# Designing a minibinder against a DUF1488 family protein: a walk along the interface

The target here is a bacterial DUF1488 family protein, and the binder is a 93-residue minibinder. Nothing in this thread was measured at the bench: the structures are computed, and each effect is called from how confident a structure prediction model is in the interface.

Target sequence: MTVRPNTTVDFRDARYLTWNGFRKQAQFWVRVGRDEVLCRVSRDALVRRLGHIDTDRDLLQAARANFDEITQRCAALIDASRFERDGSVLLGPDDWNASATPA

Starting design: SRGYTLEDLIEFIDVIDEFLTSENELIFDFAADMSNILPELLASGDVRDPRLVRRAREAFEEFLERLREEGVDTEEARRLVSAVEDFLRQVES

Predicted starting complex, target first:
Amino acid sequence: MTVRPNTTVDFRDARYLTWNGFRKQAQFWVRVGRDEVLCRVSRDALVRRLGHIDTDRDLLQAARANFDEITQRCAALIDASRFERDGSVLLGPDDWNASATPA
Amino acid sequence: SRGYTLEDLIEFIDVIDEFLTSENELIFDFAADMSNILPELLASGDVRDPRLVRRAREAFEEFLERLREEGVDTEEARRLVSAVEDFLRQVES
Repeated sequence: MTVRPNTTVDFRDARYLTWNGFRKQAQFWVRVGRDEVLCRVSRDALVRRLGHIDTDRDLLQAARANFDEITQRCAALIDASRFERDGSVLLGPDDWNASATPA
Repeated sequence: SRGYTLEDLIEFIDVIDEFLTSENELIFDFAADMSNILPELLASGDVRDPRLVRRAREAFEEFLERLREEGVDTEEARRLVSAVEDFLRQVES
């Protein structure tokens, strides 16, 4: 019996939040309707929100520990139609609440 | 008995994910490159998609050159190299 593989993967899992060293950002994909949107969180936004962390590796791990908040913030950008020219959303340092209140 | 499957790719993504905690910058950078490519390959539904497999091969070749240039020959690096070689052998036909 052959059924076409199901390629609908829910990328809203922290293991799909990864690091782009060239662009200095964390990134992951979100499905919006029939499209996939690249969600990006700049290194500067992460440092401002999560504190100074010495390495990109440790910053990625801290971002993964806060994945639910990051997803909510990126979803808010999508809902506000705050798309970059390439169709992605970018959570920059000024787009993220500076509050240090943990959830 | 059949070839490389989407389930095999999911397992490989989990293997690569282990290296995203590496203290070695070369290993972390390469694992991050792969972690950008492999989910796209999975979403395509074609584990042999030639564009994405070529991107993975190119990233791997750059990684090997960097390991050679910096003289990195650790058990961690060898394990990652072996895992990626096995993956590429299976998806490059």

In the starting model, two binder helices and the loop between them sit on the target. From helix 1, Ile13 packs on the target's Tyr16, while Asp14 and Asp17 form salt bridges with the target's Arg15 and Arg64. The backbones of Leu20 and Ser22 hydrogen-bond to the target's Gln61 and Arg57. From helix 2, Phe28 covers the target's Trp19, Asp56, Arg57 and Leu60, and Asn36 hydrogen-bonds to the backbone of Trp19 and to Gln27. Ala32, Ser35, Leu42 and Ala43 fill in against the target's Trp19, Thr18, Val9 and Phe11.

Each trial below changes the working design, meaning the best one so far.

## The end of helix 1 and the loop

The first trial is p.Leu20Lys. Leu20 sits at the end of helix 1, where its backbone hydrogen-bonds to the target's Gln61. Following p.Leu20Lys, this binder is predicted to bind the target much more weakly, so the mutation is dropped. The model gives no trustworthy placement for Lys20, so there are no new contacts to read. My guess is charge: the target's Arg57 and Arg64 are both nearby, and a lysine adds another positive group.

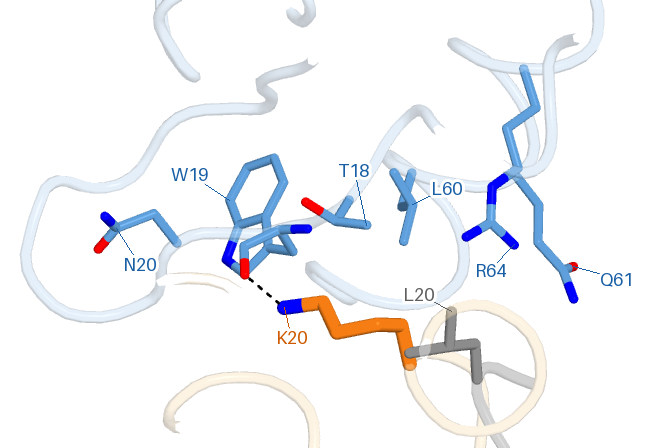
Close-up of p.Leu20Lys, with the old side chain in gray, the new one in orange, and target residues including Leu60, Gln61 and Arg64 in blue. In every panel, a dashed line is a polar contact in that particular model; the text counts only contacts that most of the models share.

The next trial pairs p.Asp17Tyr with p.Leu20His. Asp17 holds the salt bridge to the target's Arg64, and Leu20 makes the same backbone contact as before. The way I see it, p.Asp17Tyr plus p.Leu20His is a heavy predicted loss for binding, and the working design stays put. Again the model can't settle on a pose. Tyrosine has no negative charge to offer Arg64, which may be part of the problem, but the two mutations can't be separated.

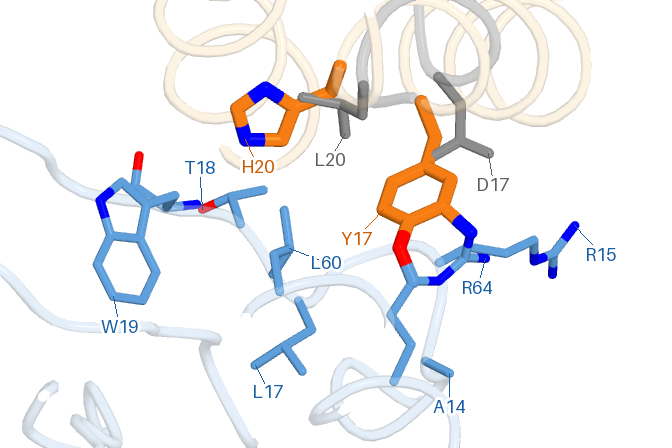
Close-up of p.Asp17Tyr and p.Leu20His, with target residues including Arg15, Trp19, Leu60 and Arg64.

Now p.Ser22Trp together with p.Ala32Thr. Ser22, in the loop, uses its backbone to reach the target's Arg57, while Ala32, on helix 2, packs on the target's Trp19. The p.Ser22Trp, p.Ala32Thr variant is predicted to bind the target far worse and is not kept. No reliable pose comes out. Both new side chains are larger than the old ones, so crowding is plausible, though the trial doesn't say at which site.

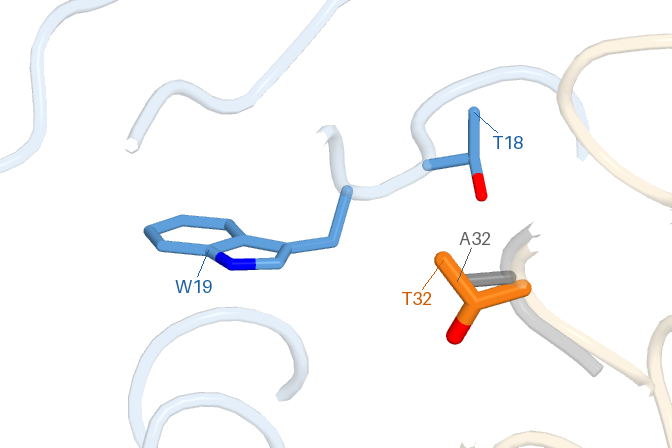
Close-up of p.Ala32Thr, with the target's Thr18 and Trp19.

## Helix 2 against the target's Trp19 and Thr18

Here Ala32 changes alone, as p.Ala32Trp. The old residue is the small one resting on the target's Trp19. With p.Ala32Trp, the binder appears, by prediction, to bind the target much less tightly, so alanine stays. The model has no dependable position for the new tryptophan. Size is the simplest explanation: a very large side chain replaces a very small one right against the target.

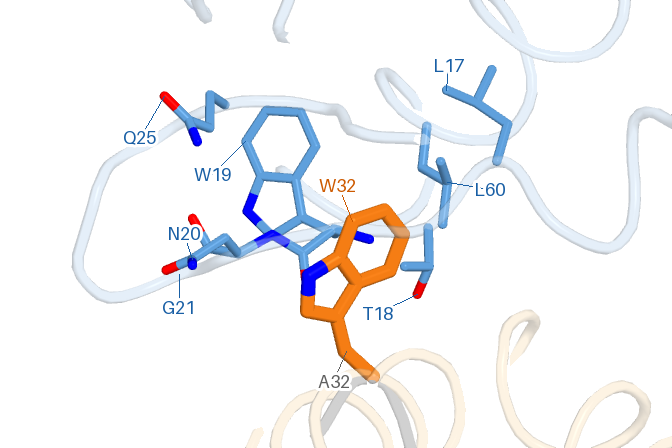
Close-up of p.Ala32Trp, laid onto the earlier design's pose, with target residues including Thr18, Trp19 and Leu60.

Next is p.Asn36His. Asn36 is a polar anchor in helix 2, its side chain hydrogen-bonding to the backbone of the target's Trp19 and to the target's Gln27. The p.Asn36His mutation severely compromises predicted affinity for the target, and it goes no further. There is no confident placement for His36. Histidine is polar too, but its ring has a different size and shape from asparagine's amide, and it probably can't replace both bonds.

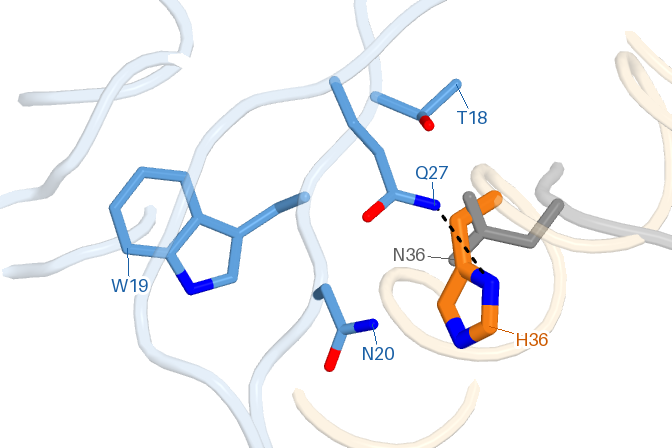
Close-up of p.Asn36His, with the target's Thr18, Trp19, Asn20 and Gln27.

The following trial combines p.Ser35Ala and p.Leu38Ala. Ser35 packs on the target's Thr18; Leu38, also on helix 2, has no steady contact with the target. It would seem that p.Ser35Ala with p.Leu38Ala leaves predicted affinity for the target higher, and both mutations enter the working design. Ala35 still packs on Thr18, and Asn36 gains a hydrogen bond to that same threonine, while Ala43 loses its contact with the target's Phe11. The extra bond may help, but the trial can't say which alanine matters.

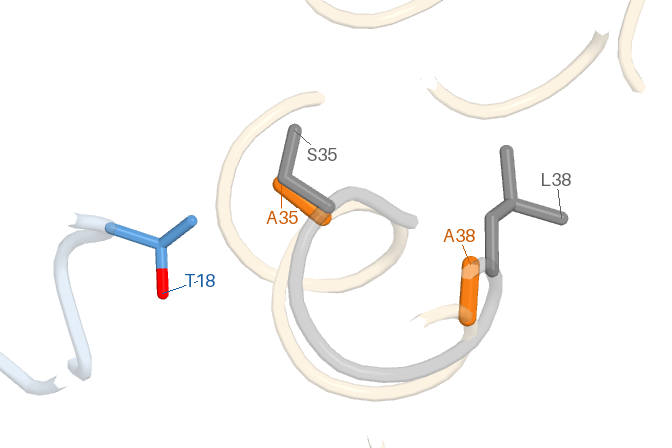
Close-up of p.Ser35Ala and p.Leu38Ala, with the target's Thr18.

## Helix 1 against the target's Arg15, Arg64 and Val9

Back on helix 1, the trial is p.Asp17Gln, which changes the salt-bridge partner of the target's Arg64. Following p.Asp17Gln, this binder is predicted to bind the target more weakly, so Asp17 remains. Gln17 is not idle: it hydrogen-bonds to Arg64 and to the backbone of the target's Arg15, and packs on Arg15 as well. Meanwhile Asn36 loses its bond to Thr18. Perhaps the new contacts don't make up for the lost negative charge.

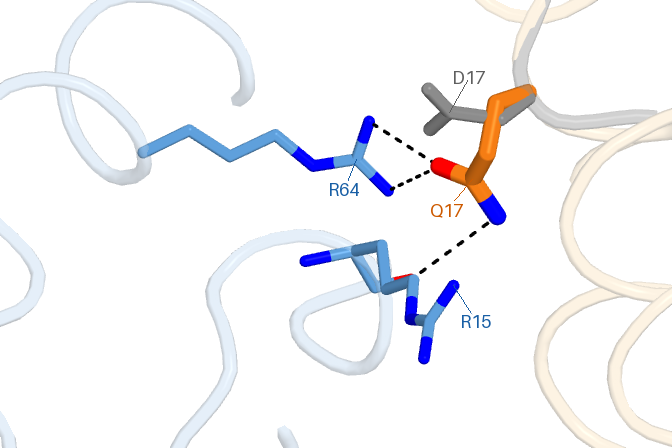
Close-up of p.Asp17Gln, with the target's Arg15 and Arg64.

Then comes p.Ile10Val, near the start of helix 1, where Ile10 packs on the target's Val9. The way I see it, p.Ile10Val is a gain for binding, at least as predicted, and Val10 joins the working design. Oddly, the smaller side chain only grazes Val9, Arg15 and Tyr16. The contacts don't explain the improvement, so I'd leave the reason open.

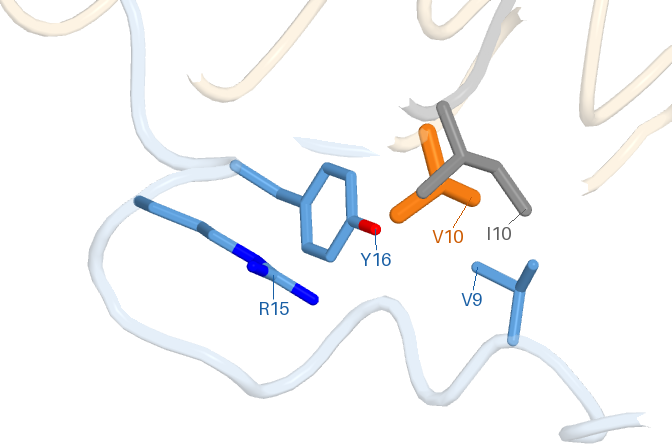
Close-up of p.Ile10Val, with the target's Val9, Arg15 and Tyr16.

One turn along is p.Asp14Glu. Asp14 forms the salt bridge with the target's Arg15. The p.Asp14Glu variant is predicted to bind the target worse, and aspartate is retained. Glu14 keeps the salt bridge and even packs on Arg15, so charge isn't the issue. The longer side chain may simply fit less well here.

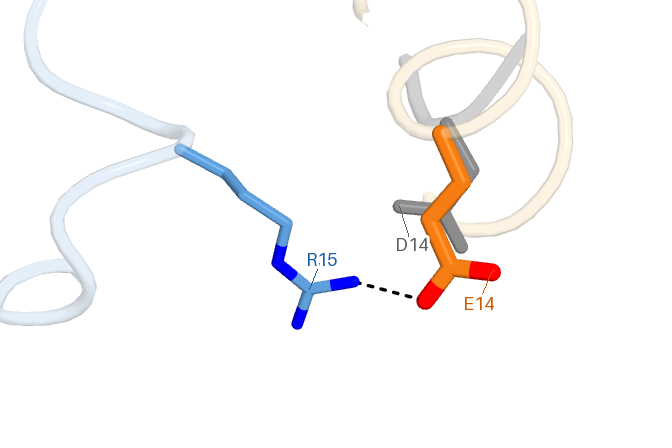
Close-up of p.Asp14Glu, with the target's Arg15.

## From the loop to the target's Tyr16

This trial joins p.Glu23Leu to p.Asn36His. Glu23, in the loop, makes only light contact with the target's Arg57; Asn36 now bonds to the target's Thr18 and Gln27 and to the backbone of Trp19. With p.Glu23Leu and p.Asn36His, the binder appears to bind the target far less tightly in the prediction, and neither is adopted. The pose is again unreliable. Histidine at 36 already failed alone, so it is a likely contributor; what leucine at 23 adds is unknown.

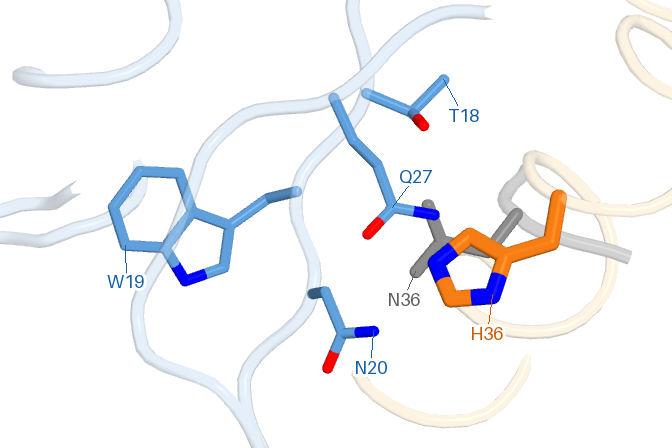
Close-up of p.Asn36His, with the target's Thr18, Trp19, Asn20 and Gln27.

Next, p.Leu20Phe with p.Leu42Ala. The side chain of Leu20 lies lightly against the target's Arg57, Leu60, Gln61 and Arg64, and Leu42 packs on the target's Val9, Phe11 and Tyr16. The p.Leu20Phe, p.Leu42Ala pair sharply compromises predicted affinity for the target, so both leucines stay. No confident pose emerges. Phenylalanine may be too bulky at 20, and alanine gives up greasy surface at 42, but either could be to blame.

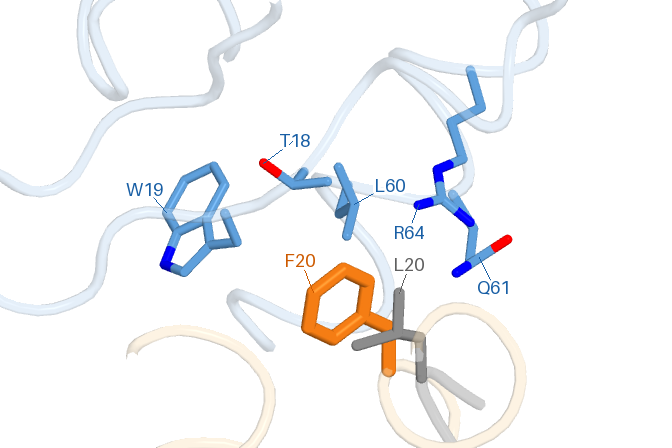
Close-up of p.Leu20Phe, with target residues including Trp19, Leu60, Gln61 and Arg64.

The trial after that is p.Pro39Val, on helix 2, where Pro39 packs on the target's Tyr16. It would seem that p.Pro39Val leaves predicted affinity for the target much higher, and Val39 is carried forward. Val39 still packs on Tyr16, and Ala43 trades the target's Glu36 for Phe11. With contacts so similar, the benefit may come from the helix itself: proline can't make the usual backbone hydrogen bond within a helix, and valine can.

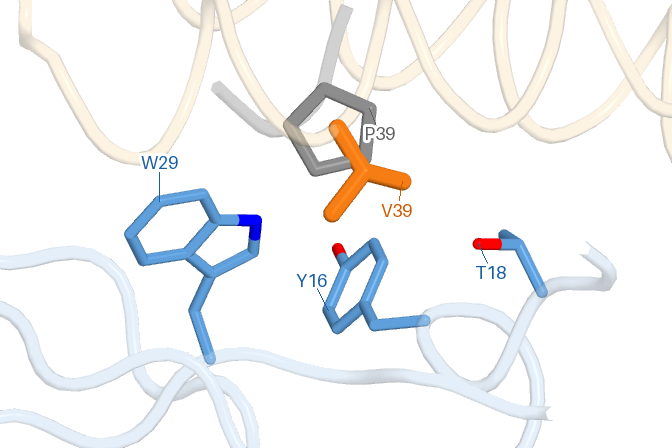
Close-up of p.Pro39Val, with the target's Tyr16, Thr18 and Trp29.

## Earlier positions in the updated design

With Val39 in place, p.Asp17Gln gets another look; Asp17 still pairs with the target's Arg64. Following p.Asp17Gln, this binder is now predicted to bind the target about as strongly as before, so the working design doesn't change. Gln17 makes the same contacts with Arg15 and Arg64 as last time, and Val39 also reaches Thr18. The cost of losing the charge seems to depend on the rest of the design.

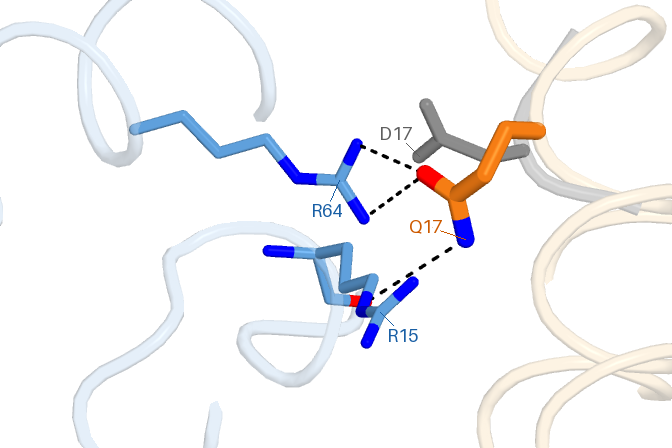
Close-up of p.Asp17Gln, with the target's Arg15 and Arg64.

The next trial tests p.Val39Thr and p.Gly45Ala. Val39 packs on the target's Tyr16, and Gly45, in a loop, has no steady target contact. The way I see it, p.Val39Thr with p.Gly45Ala is a non-event for predicted binding, and the working design stands. Thr39 packs on Tyr16 just as valine does, and Ala45 still touches nothing steadily. Threonine is close to valine in size, which probably explains the tie.

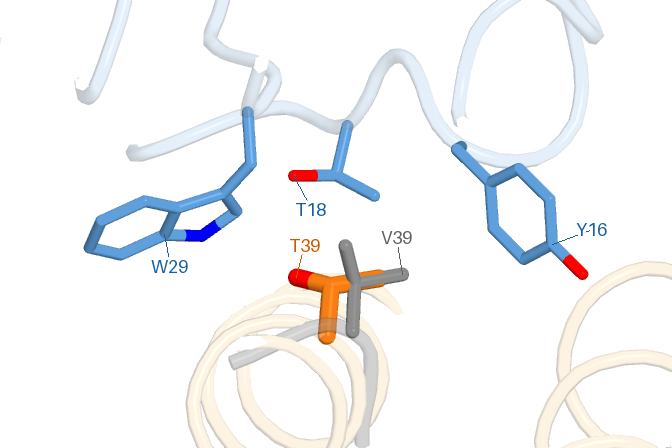
Close-up of p.Val39Thr, with the target's Tyr16, Thr18 and Trp29.

Then p.Glu23Asp plus p.Asn36Tyr. Glu23 brushes the target's Arg57, and Asn36 holds its bonds to Thr18, Gln27 and the Trp19 backbone. The p.Glu23Asp, p.Asn36Tyr variant is predicted to bind the target far worse and is set aside. The whole pose shifts. Neither new residue keeps a steady contact, and Ser22, Phe28 and Val39 lose their contacts with Arg57, Leu60 and Tyr16 respectively. A bulky aromatic ring in asparagine's place is a plausible cause, with the caveat that Asp23 came along.

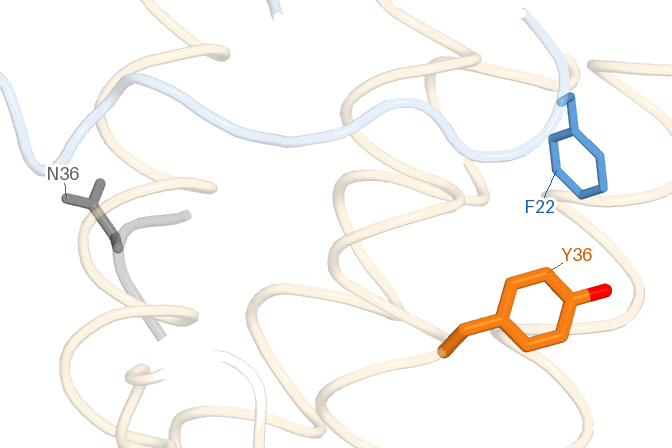
Close-up of p.Asn36Tyr, with the old binder laid onto the new pose and the target's Phe22 drawn.

Last is p.Phe28Lys, replacing the broad aromatic contact with the target's Trp19, Asp56, Arg57 and Leu60. With p.Phe28Lys, the binder is predicted to bind the target much less tightly, so Phe28 stays. Lys28 packs only on Arg57. Asp29 picks up a salt bridge with Arg57, but Ser22's backbone bond to Arg57, Ala35's packing on Thr18 and Asn36's bond to Gln27 all vanish. Lysine likely fails because it swaps a greasy ring for a positive charge beside an arginine.

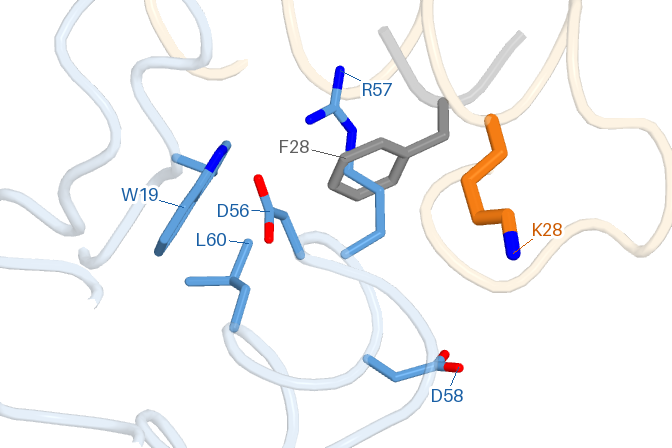
Close-up of p.Phe28Lys, with target residues including Trp19, Asp56, Arg57 and Leu60.

The overall best is therefore the starting design with p.Ile10Val, p.Ser35Ala, p.Leu38Ala and p.Pro39Val, and its predicted improvement over the start is large.

Final design: SRGYTLEDLVEFIDVIDEFLTSENELIFDFAADMANIAVELLASGDVRDPRLVRRAREAFEEFLERLREEGVDTEEARRLVSAVEDFLRQVES

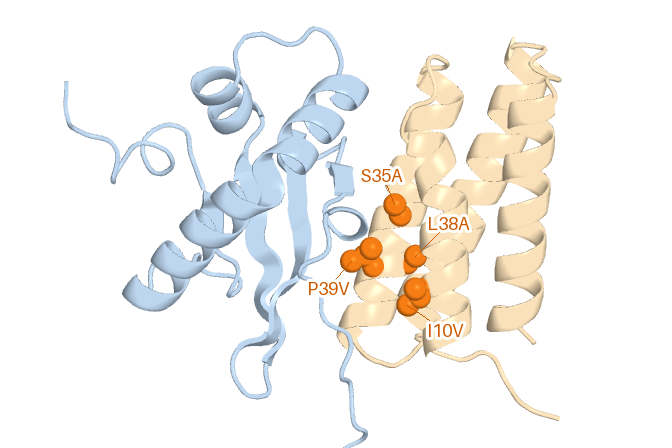
The whole final complex, with the target in pale blue, the binder in pale orange, and the side chains that differ from the start as orange spheres.

## What this target wants from a binder

The predictions favor a broad aromatic residue at 28, covering the target's Trp19 and Leu60; lysine there loses most of that contact. They favor a small residue at 32, since tryptophan fails alone and threonine fails alongside another mutation. Asparagine at 36 looks like the key polar anchor: histidine fails alone, and tyrosine fails in a pair.

At 20, leucine is the safe choice. Lysine fails alone, while histidine and phenylalanine fail in company. Facing the target's arginines, aspartate at 14 is preferred over glutamate. Aspartate at 17 is sound, with glutamine a possible substitute in the final context.

At 39, valine beats proline against the target's Tyr16, and threonine, tested with Gly45Ala, does about as well. Valine at 10 and the alanine pair at 35 and 38 are also favored, though the pair was never split. Leucine at 42 packs on Val9, Phe11 and Tyr16 and is worth keeping, although its loss was never tested alone.

In short, the predictions advise against bulk next to Trp19, against extra positive charge near Arg57 and Arg64, and against replacing Asn36.